A nanobody against a MOSC domain protein, mutation by mutation

The surface covered by this nanobody was made of the target's N-terminal strand, a second strand, a short helix and nearby loops, and it mixed hydrophobic side chains with charged ones. The target was a MOSC domain-containing protein from Dermacoccaceae. All the structures and outcomes here were computational predictions, and none was measured experimentally.

Target sequence: MTMRVVHLAIYPEKGAPGVDLSTVAVEQEGLAGDRRKKAAIHLVTMPDMDQDDPPRANIVVDTAGTDLESLVGQQLQLGTVTLGVTQRPSNCPGIYADVIRPGQVSVGDDIDVTAPDQTD

Starting nanobody: QVQLQESGGGLVQAGGSLRLSCAASAAIFRFFAMGWYRQAPGKERAAAAAADTEGRTTAADSVKGRFTISRDNAKNTVYLQMNSLKPEDTAVYYCAAMLSLTEPPDYWGQGTQVTVSS

The predicted pose of the binder on its target:
Amino acid sequence: MTMRVVHLAIYPEKGAPGVDLSTVAVEQEGLAGDRRKKAAIHLVTMPDMDQDDPPRANIVVDTAGTDLESLVGQQLQLGTVTLGVTQRPSNCPGIYADVIRPGQVSVGDDIDVTAPDQTD
Amino acid sequence: QVQLQESGGGLVQAGGSLRLSCAASAAIFRFFAMGWYRQAPGKERAAAAAADTEGRTTAADSVKGRFTISRDNAKNTVYLQMNSLKPEDTAVYYCAAMLSLTEPPDYWGQGTQVTVSS
């Protein structure tokens, strides 16, 4: 029924192993402690992680059948955070998002799709 | 697609043993704690045993010392070894996946019958 956060990770250093987290602050630039990148947040599905060299993603989502890529242009509410889904990556699975409202997100949080801002 | 598949149920005499298996999709096995629930005739489904991805386990008081849960990461499979079976263990056993040992399951198998005869 509802999409859920099943895994959180940050990648503080290029090429180094990621750090798995059960909860994390989300700042305007992305997850706290994450390496600064062009896209603030990278989200993928659970199947996207089922490969030998899985993407170095911040948020793994159980979509419950929703096509994650169909959410480009939408907003996501998770924990106290609002994200704006911006685009599909060109060379890896999932979606990129910017932070609309900072806050906190935890593994197990529901993810709700919300209408974009009226100024859109 | 089937995400959790149980096997190993059947009929056994009291005092006997069975081993249940639950094969999971790689995605579920990687991120979820897994375990077994059971539903006896006329009763509500209840937790029996579970193990998380870090090796912590839980078990209902009624099965402690008799049931052992284990995970085989190479086969994406969880096992329930059931020893010293009693007629009271007769139930449909469901494989389940949950994000933590304290949360309700998100995913369920179809169930496998275990019948313990006196």

Residues were numbered sequentially along each chain, without an antibody numbering scheme. At the start, the binder's CDR1 lay against target V6, H7, M46, M49 and V60, while its CDR3 reached target R4, V6 and D62. Each mutant was compared with its parent, the best design up to that point.

The first mutation, T102R, changed a CDR3 threonine that made no lasting contact with the target. The calculation was essentially indifferent, and the parent stayed. The arginine found no steady partner either, which probably explained the lack of effect.

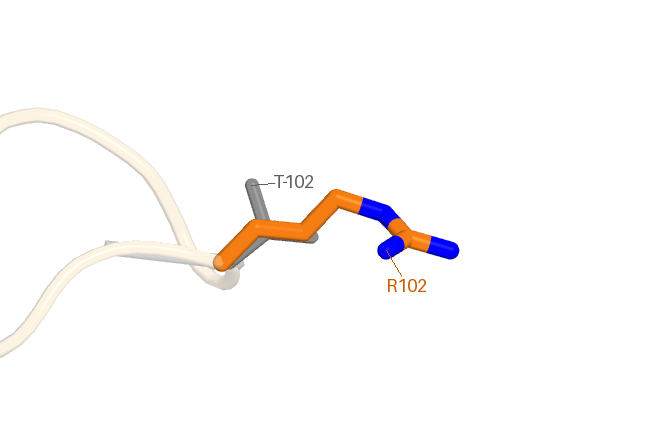
T102R, with the old side chain in gray and the new one in orange; target residues, blue in the close-ups, are too distant to appear here. These views use one predicted model apiece and draw its polar contacts as dashes; the description keeps to bonds found in a majority of the models.

F32Y added a hydroxyl to a CDR1 ring that rested on target V6 and M46. The modelled interface improved, and this mutant became the parent. Tyrosine kept that packing and formed a hydrogen bond to target D62. The ring apparently suited the hydrophobic surface while placing its hydroxyl within reach of the carboxylate.

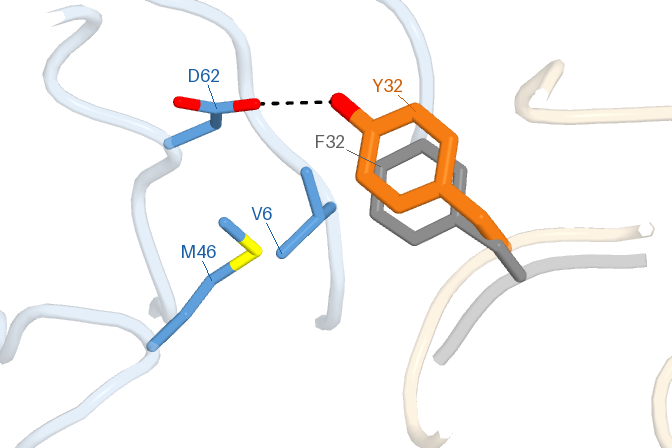
F32Y with target V6, M46 and D62.

In CDR3, L99I replaced a leucine that lay against target R4 and V6. The calculation favored it, and it was carried forward. Isoleucine held on to V6 and reached the target loop at V107 and G108. The two side chains are equal in size, so the gain likely came from shape, with isoleucine branching closer to the backbone.

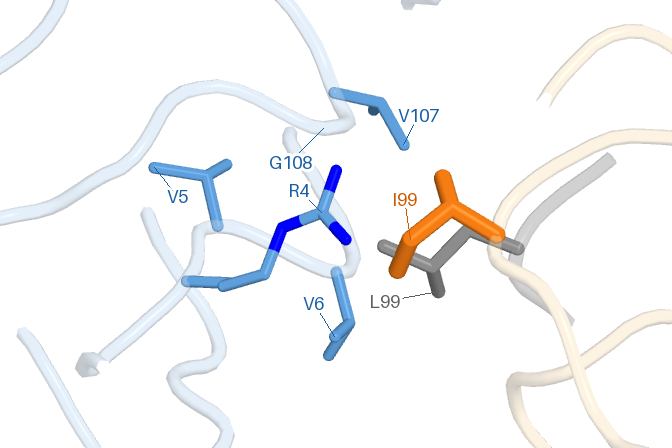
L99I with target R4, V5, V6, V107 and G108.

A26K lengthened a CDR1 residue that only grazed target D50. The result was about level with the parent, which was retained. Lysine lay against D50 without forming a salt bridge, while binder Y32 lost its packing on target M46, and binder Y107 its packing on target D62. Gains and losses may have cancelled.

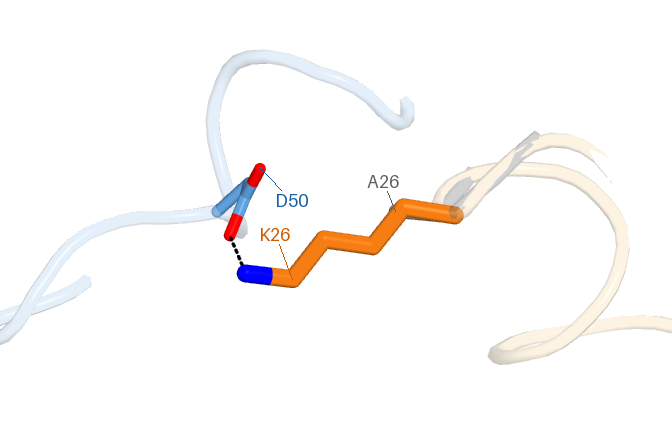
A26K beside target D50.

Y107A removed a CDR3 ring that leaned on target M1 and D62 and hydrogen-bonded to the latter. This was strongly disfavored and was dropped. The mutant could not be placed on the target with confidence, so its contacts could not be read, but the result suggested that the tyrosine helped anchor the complex.

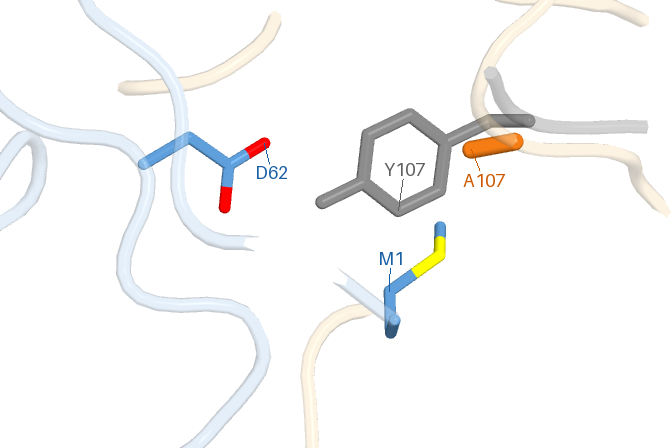
Y107A with target M1 and D62.

S100I put a hydrophobic side chain in place of a CDR3 serine that had no consistent target contact. The mutant was favored by the calculation and became the new parent. Yet isoleucine merely brushed target V107, and binder Y107 stopped packing on target D62, though their hydrogen bond remained. These contacts did not readily explain the gain.

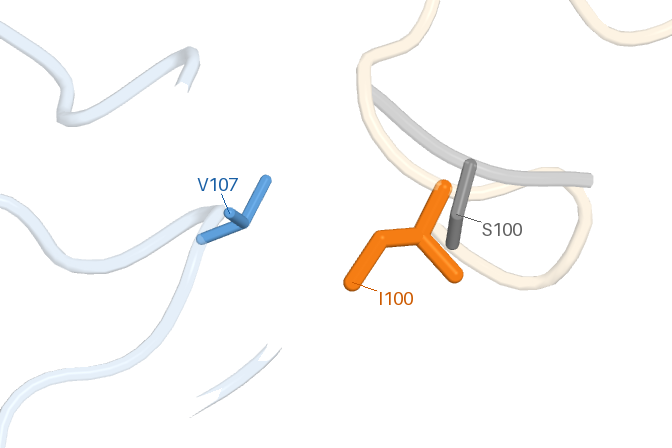
S100I near target V107.

I99L restored the original leucine where, in the current parent, isoleucine touched target R4, V6 and G108. The modelled interface deteriorated, so isoleucine stayed. Leucine kept R4 and V6 but missed G108, and new packing of binder D106 on target R4 did not compensate. Comparisons in both directions now pointed to isoleucine's shape as the better fit.

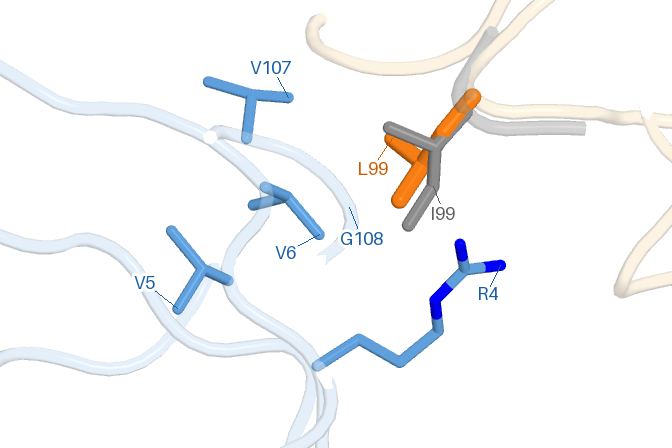
I99L with target R4, V5, V6, V107 and G108.

Y32N put a small amide in place of the binder tyrosine that covered target V6 and M46 and bonded to D62. The calculation disfavored it heavily, and the parent was kept. Asparagine scarcely reached M46 and lost the other partners. Elsewhere, the backbone of binder A26 and A27 bonded to target D50, and binder I100 settled on target V107, but binder R30 let go of target M49, and binder I99 of target G108. Without the ring, the loops seemed to sit differently.

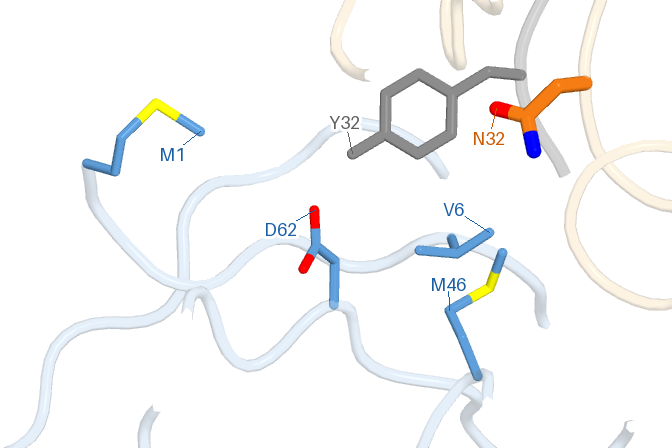
Y32N with target M1, V6, M46 and D62.

Y32L offered an aliphatic side chain in place of the same ring and its hydrogen bond. The modelled interface deteriorated sharply, and tyrosine was retained. Leucine only skimmed target V6 and M46 and could not bond to D62. Binder I100 gained packing on target V107, while binder I99 and Y107 lost target G108 and M1, respectively. Hydrophobicity alone appeared insufficient without the reach and flat face of a ring.

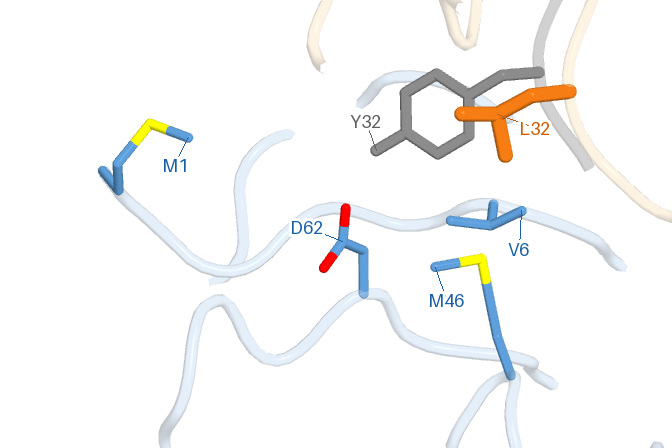
Y32L with target M1, V6, M46 and D62.

With I99M, a longer, unbranched chain replaced the binder isoleucine that met target R4, V6 and G108. This mutant was strongly disfavored and set aside. Methionine still lay on R4 and V6 but touched target V107 instead of G108, and the salt bridge from binder E103 to target R4 disappeared. The extra length may have disturbed the neighboring charge pair.

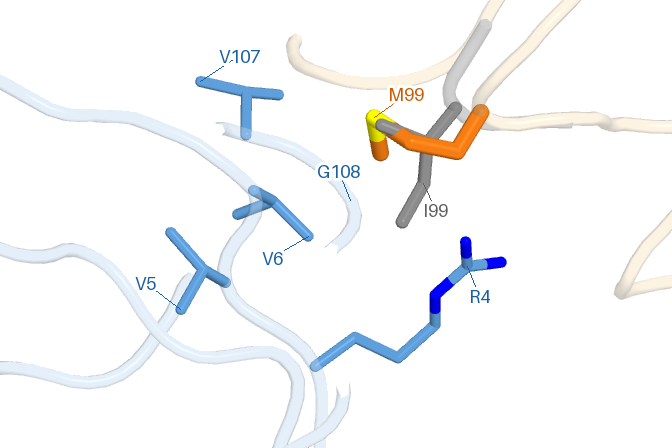
I99M with target R4, V5, V6, V107 and G108.

F31V shrank a CDR1 residue that spanned target V6, H7, M46, M49 and V60. The modelled interface suffered a large setback, and phenylalanine stayed. Valine retained only V6 and M46. It was presumably too short to fill the space between the target's strands and helix.

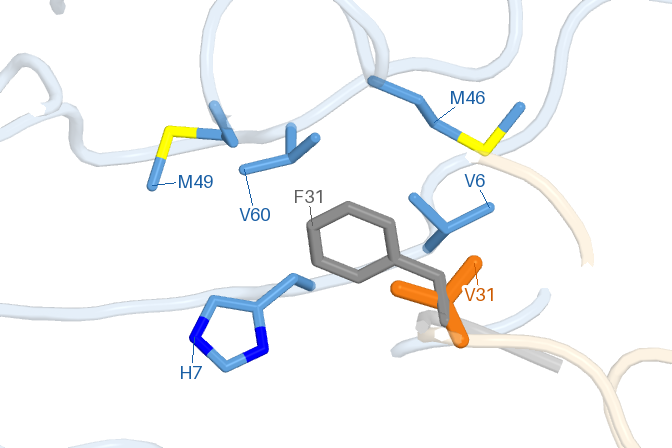
F31V with target V6, H7, M46, M49 and V60.

Y32K brought a positive charge to the binder position where tyrosine lay on target V6 and M46 and bonded to D62. The calculation went firmly against it, leaving the parent unchanged. Lysine did form a salt bridge with D62 and touched M46, but it lost V6. Binder D106 gave up its bridge to target R4 and sat near the like charge of D62, and binder Y107 lost target M1. The new charge pair seemed a poor trade for the ring and the surrounding contacts.

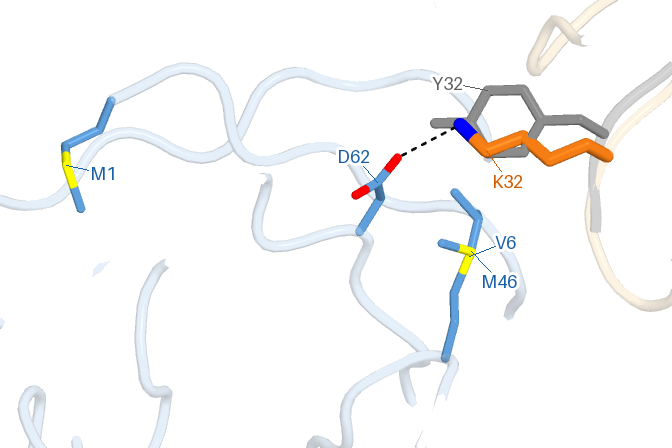
Y32K with target M1, V6, M46 and D62.

E103Y replaced a CDR3 glutamate that formed a salt bridge with target R4. It was disfavored and was not kept. Tyrosine rested on target G108 instead, and that packing was probably worth less than an acid facing the arginine.

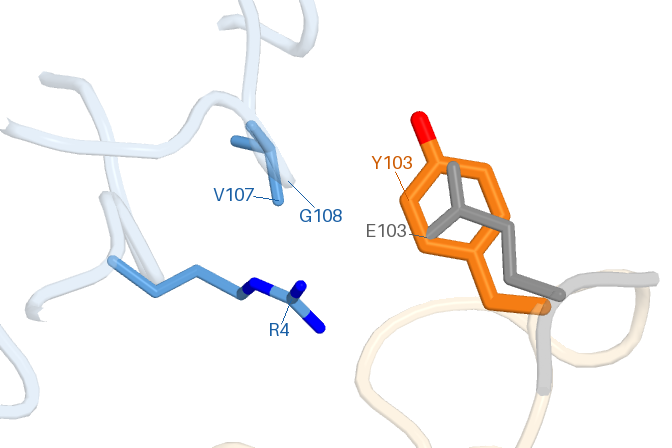
E103Y with target R4, V107 and G108.

Y107N substituted an amide for the binder tyrosine that touched target M1 and hydrogen-bonded to D62. The modelled interface deteriorated severely, so the parent stood. Asparagine made no stable contact with the target. Although it can donate hydrogen bonds, it was likely too short to do so here.

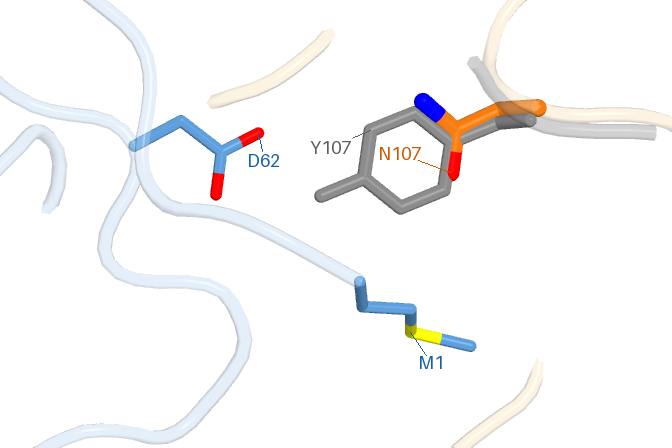
Y107N with target M1 and D62.

Y107R placed a long, basic side chain where that same tyrosine met target M1 and D62. The calculation disfavored it, and tyrosine remained. Arginine kept the M1 packing and formed a salt bridge with D62, which may explain why it lost less than alanine or asparagine had. The contacts did not show why it fell short of tyrosine, though a rigid ring may have fitted better.

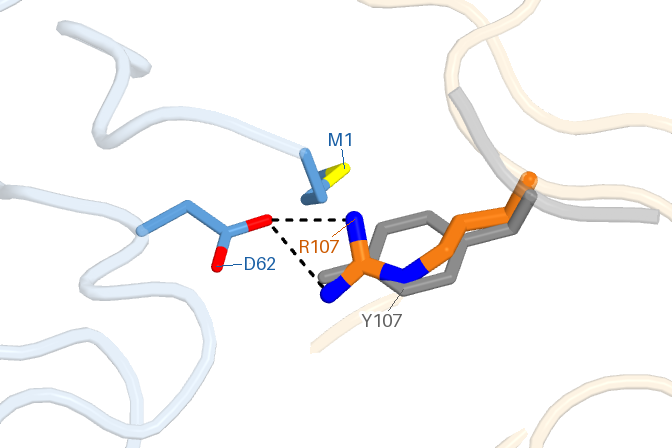
Y107R with target M1 and D62.

I99N made a polar residue of the binder isoleucine lying against target R4, V6 and G108. The modelled interface deteriorated greatly, and the mutation was discarded. Asparagine kept R4 and hydrogen-bonded to the backbone of target V5, but it lost V6 and G108. As with methionine, the bridge from binder E103 to target R4 also broke. The new bond apparently could not replace a snug hydrophobic fit.

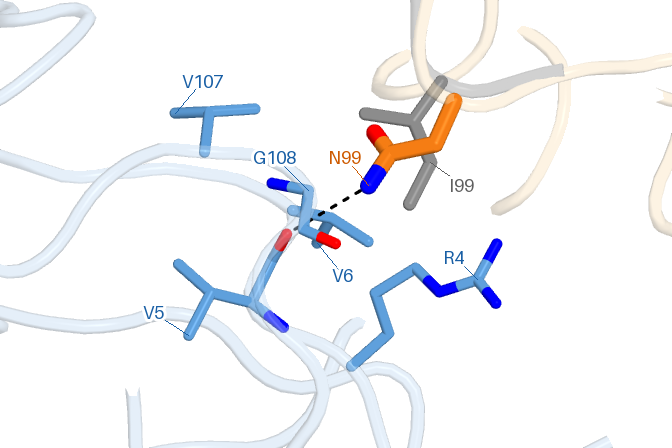
I99N with target R4, V5, V6, V107 and G108.

The best design overall was F32Y+L99I+S100I. The calculation favored it over the starting nanobody by a wide margin, and its interface was predicted with confidence.

Final nanobody: QVQLQESGGGLVQAGGSLRLSCAASAAIFRFYAMGWYRQAPGKERAAAAAADTEGRTTAADSVKGRFTISRDNAKNTVYLQMNSLKPEDTAVYYCAAMIILTEPPDYWGQGTQVTVSS

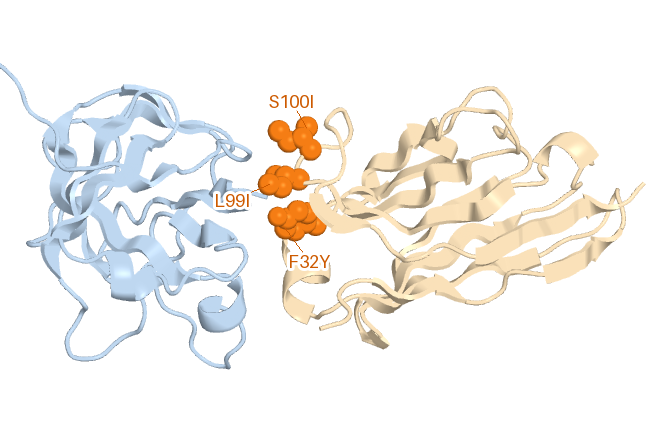
The whole final complex, with the target in pale blue, the binder in pale orange and the side chains that differ from the start as orange spheres.

For this target, the predictions favored a hydrophobic core around V6 and M46, bordered by polar partners for R4 and D62. On the binder, that meant a large ring at 31, tyrosines at 32 and 107 to combine packing with hydrogen bonds to target D62, and a compact, branched isoleucine at 99. Acids at binder 103 and 106 paired with target R4, although only 103 was mutated. Isoleucine was preferred to serine at binder 100 for unclear reasons, and the changes tried at 26 and 102 made little difference. The changes to avoid, by these predictions, were shrinking the aromatic residues, trading either tyrosine for a positive charge, removing the acid at 103, and putting leucine, a longer chain or a polar group at 99.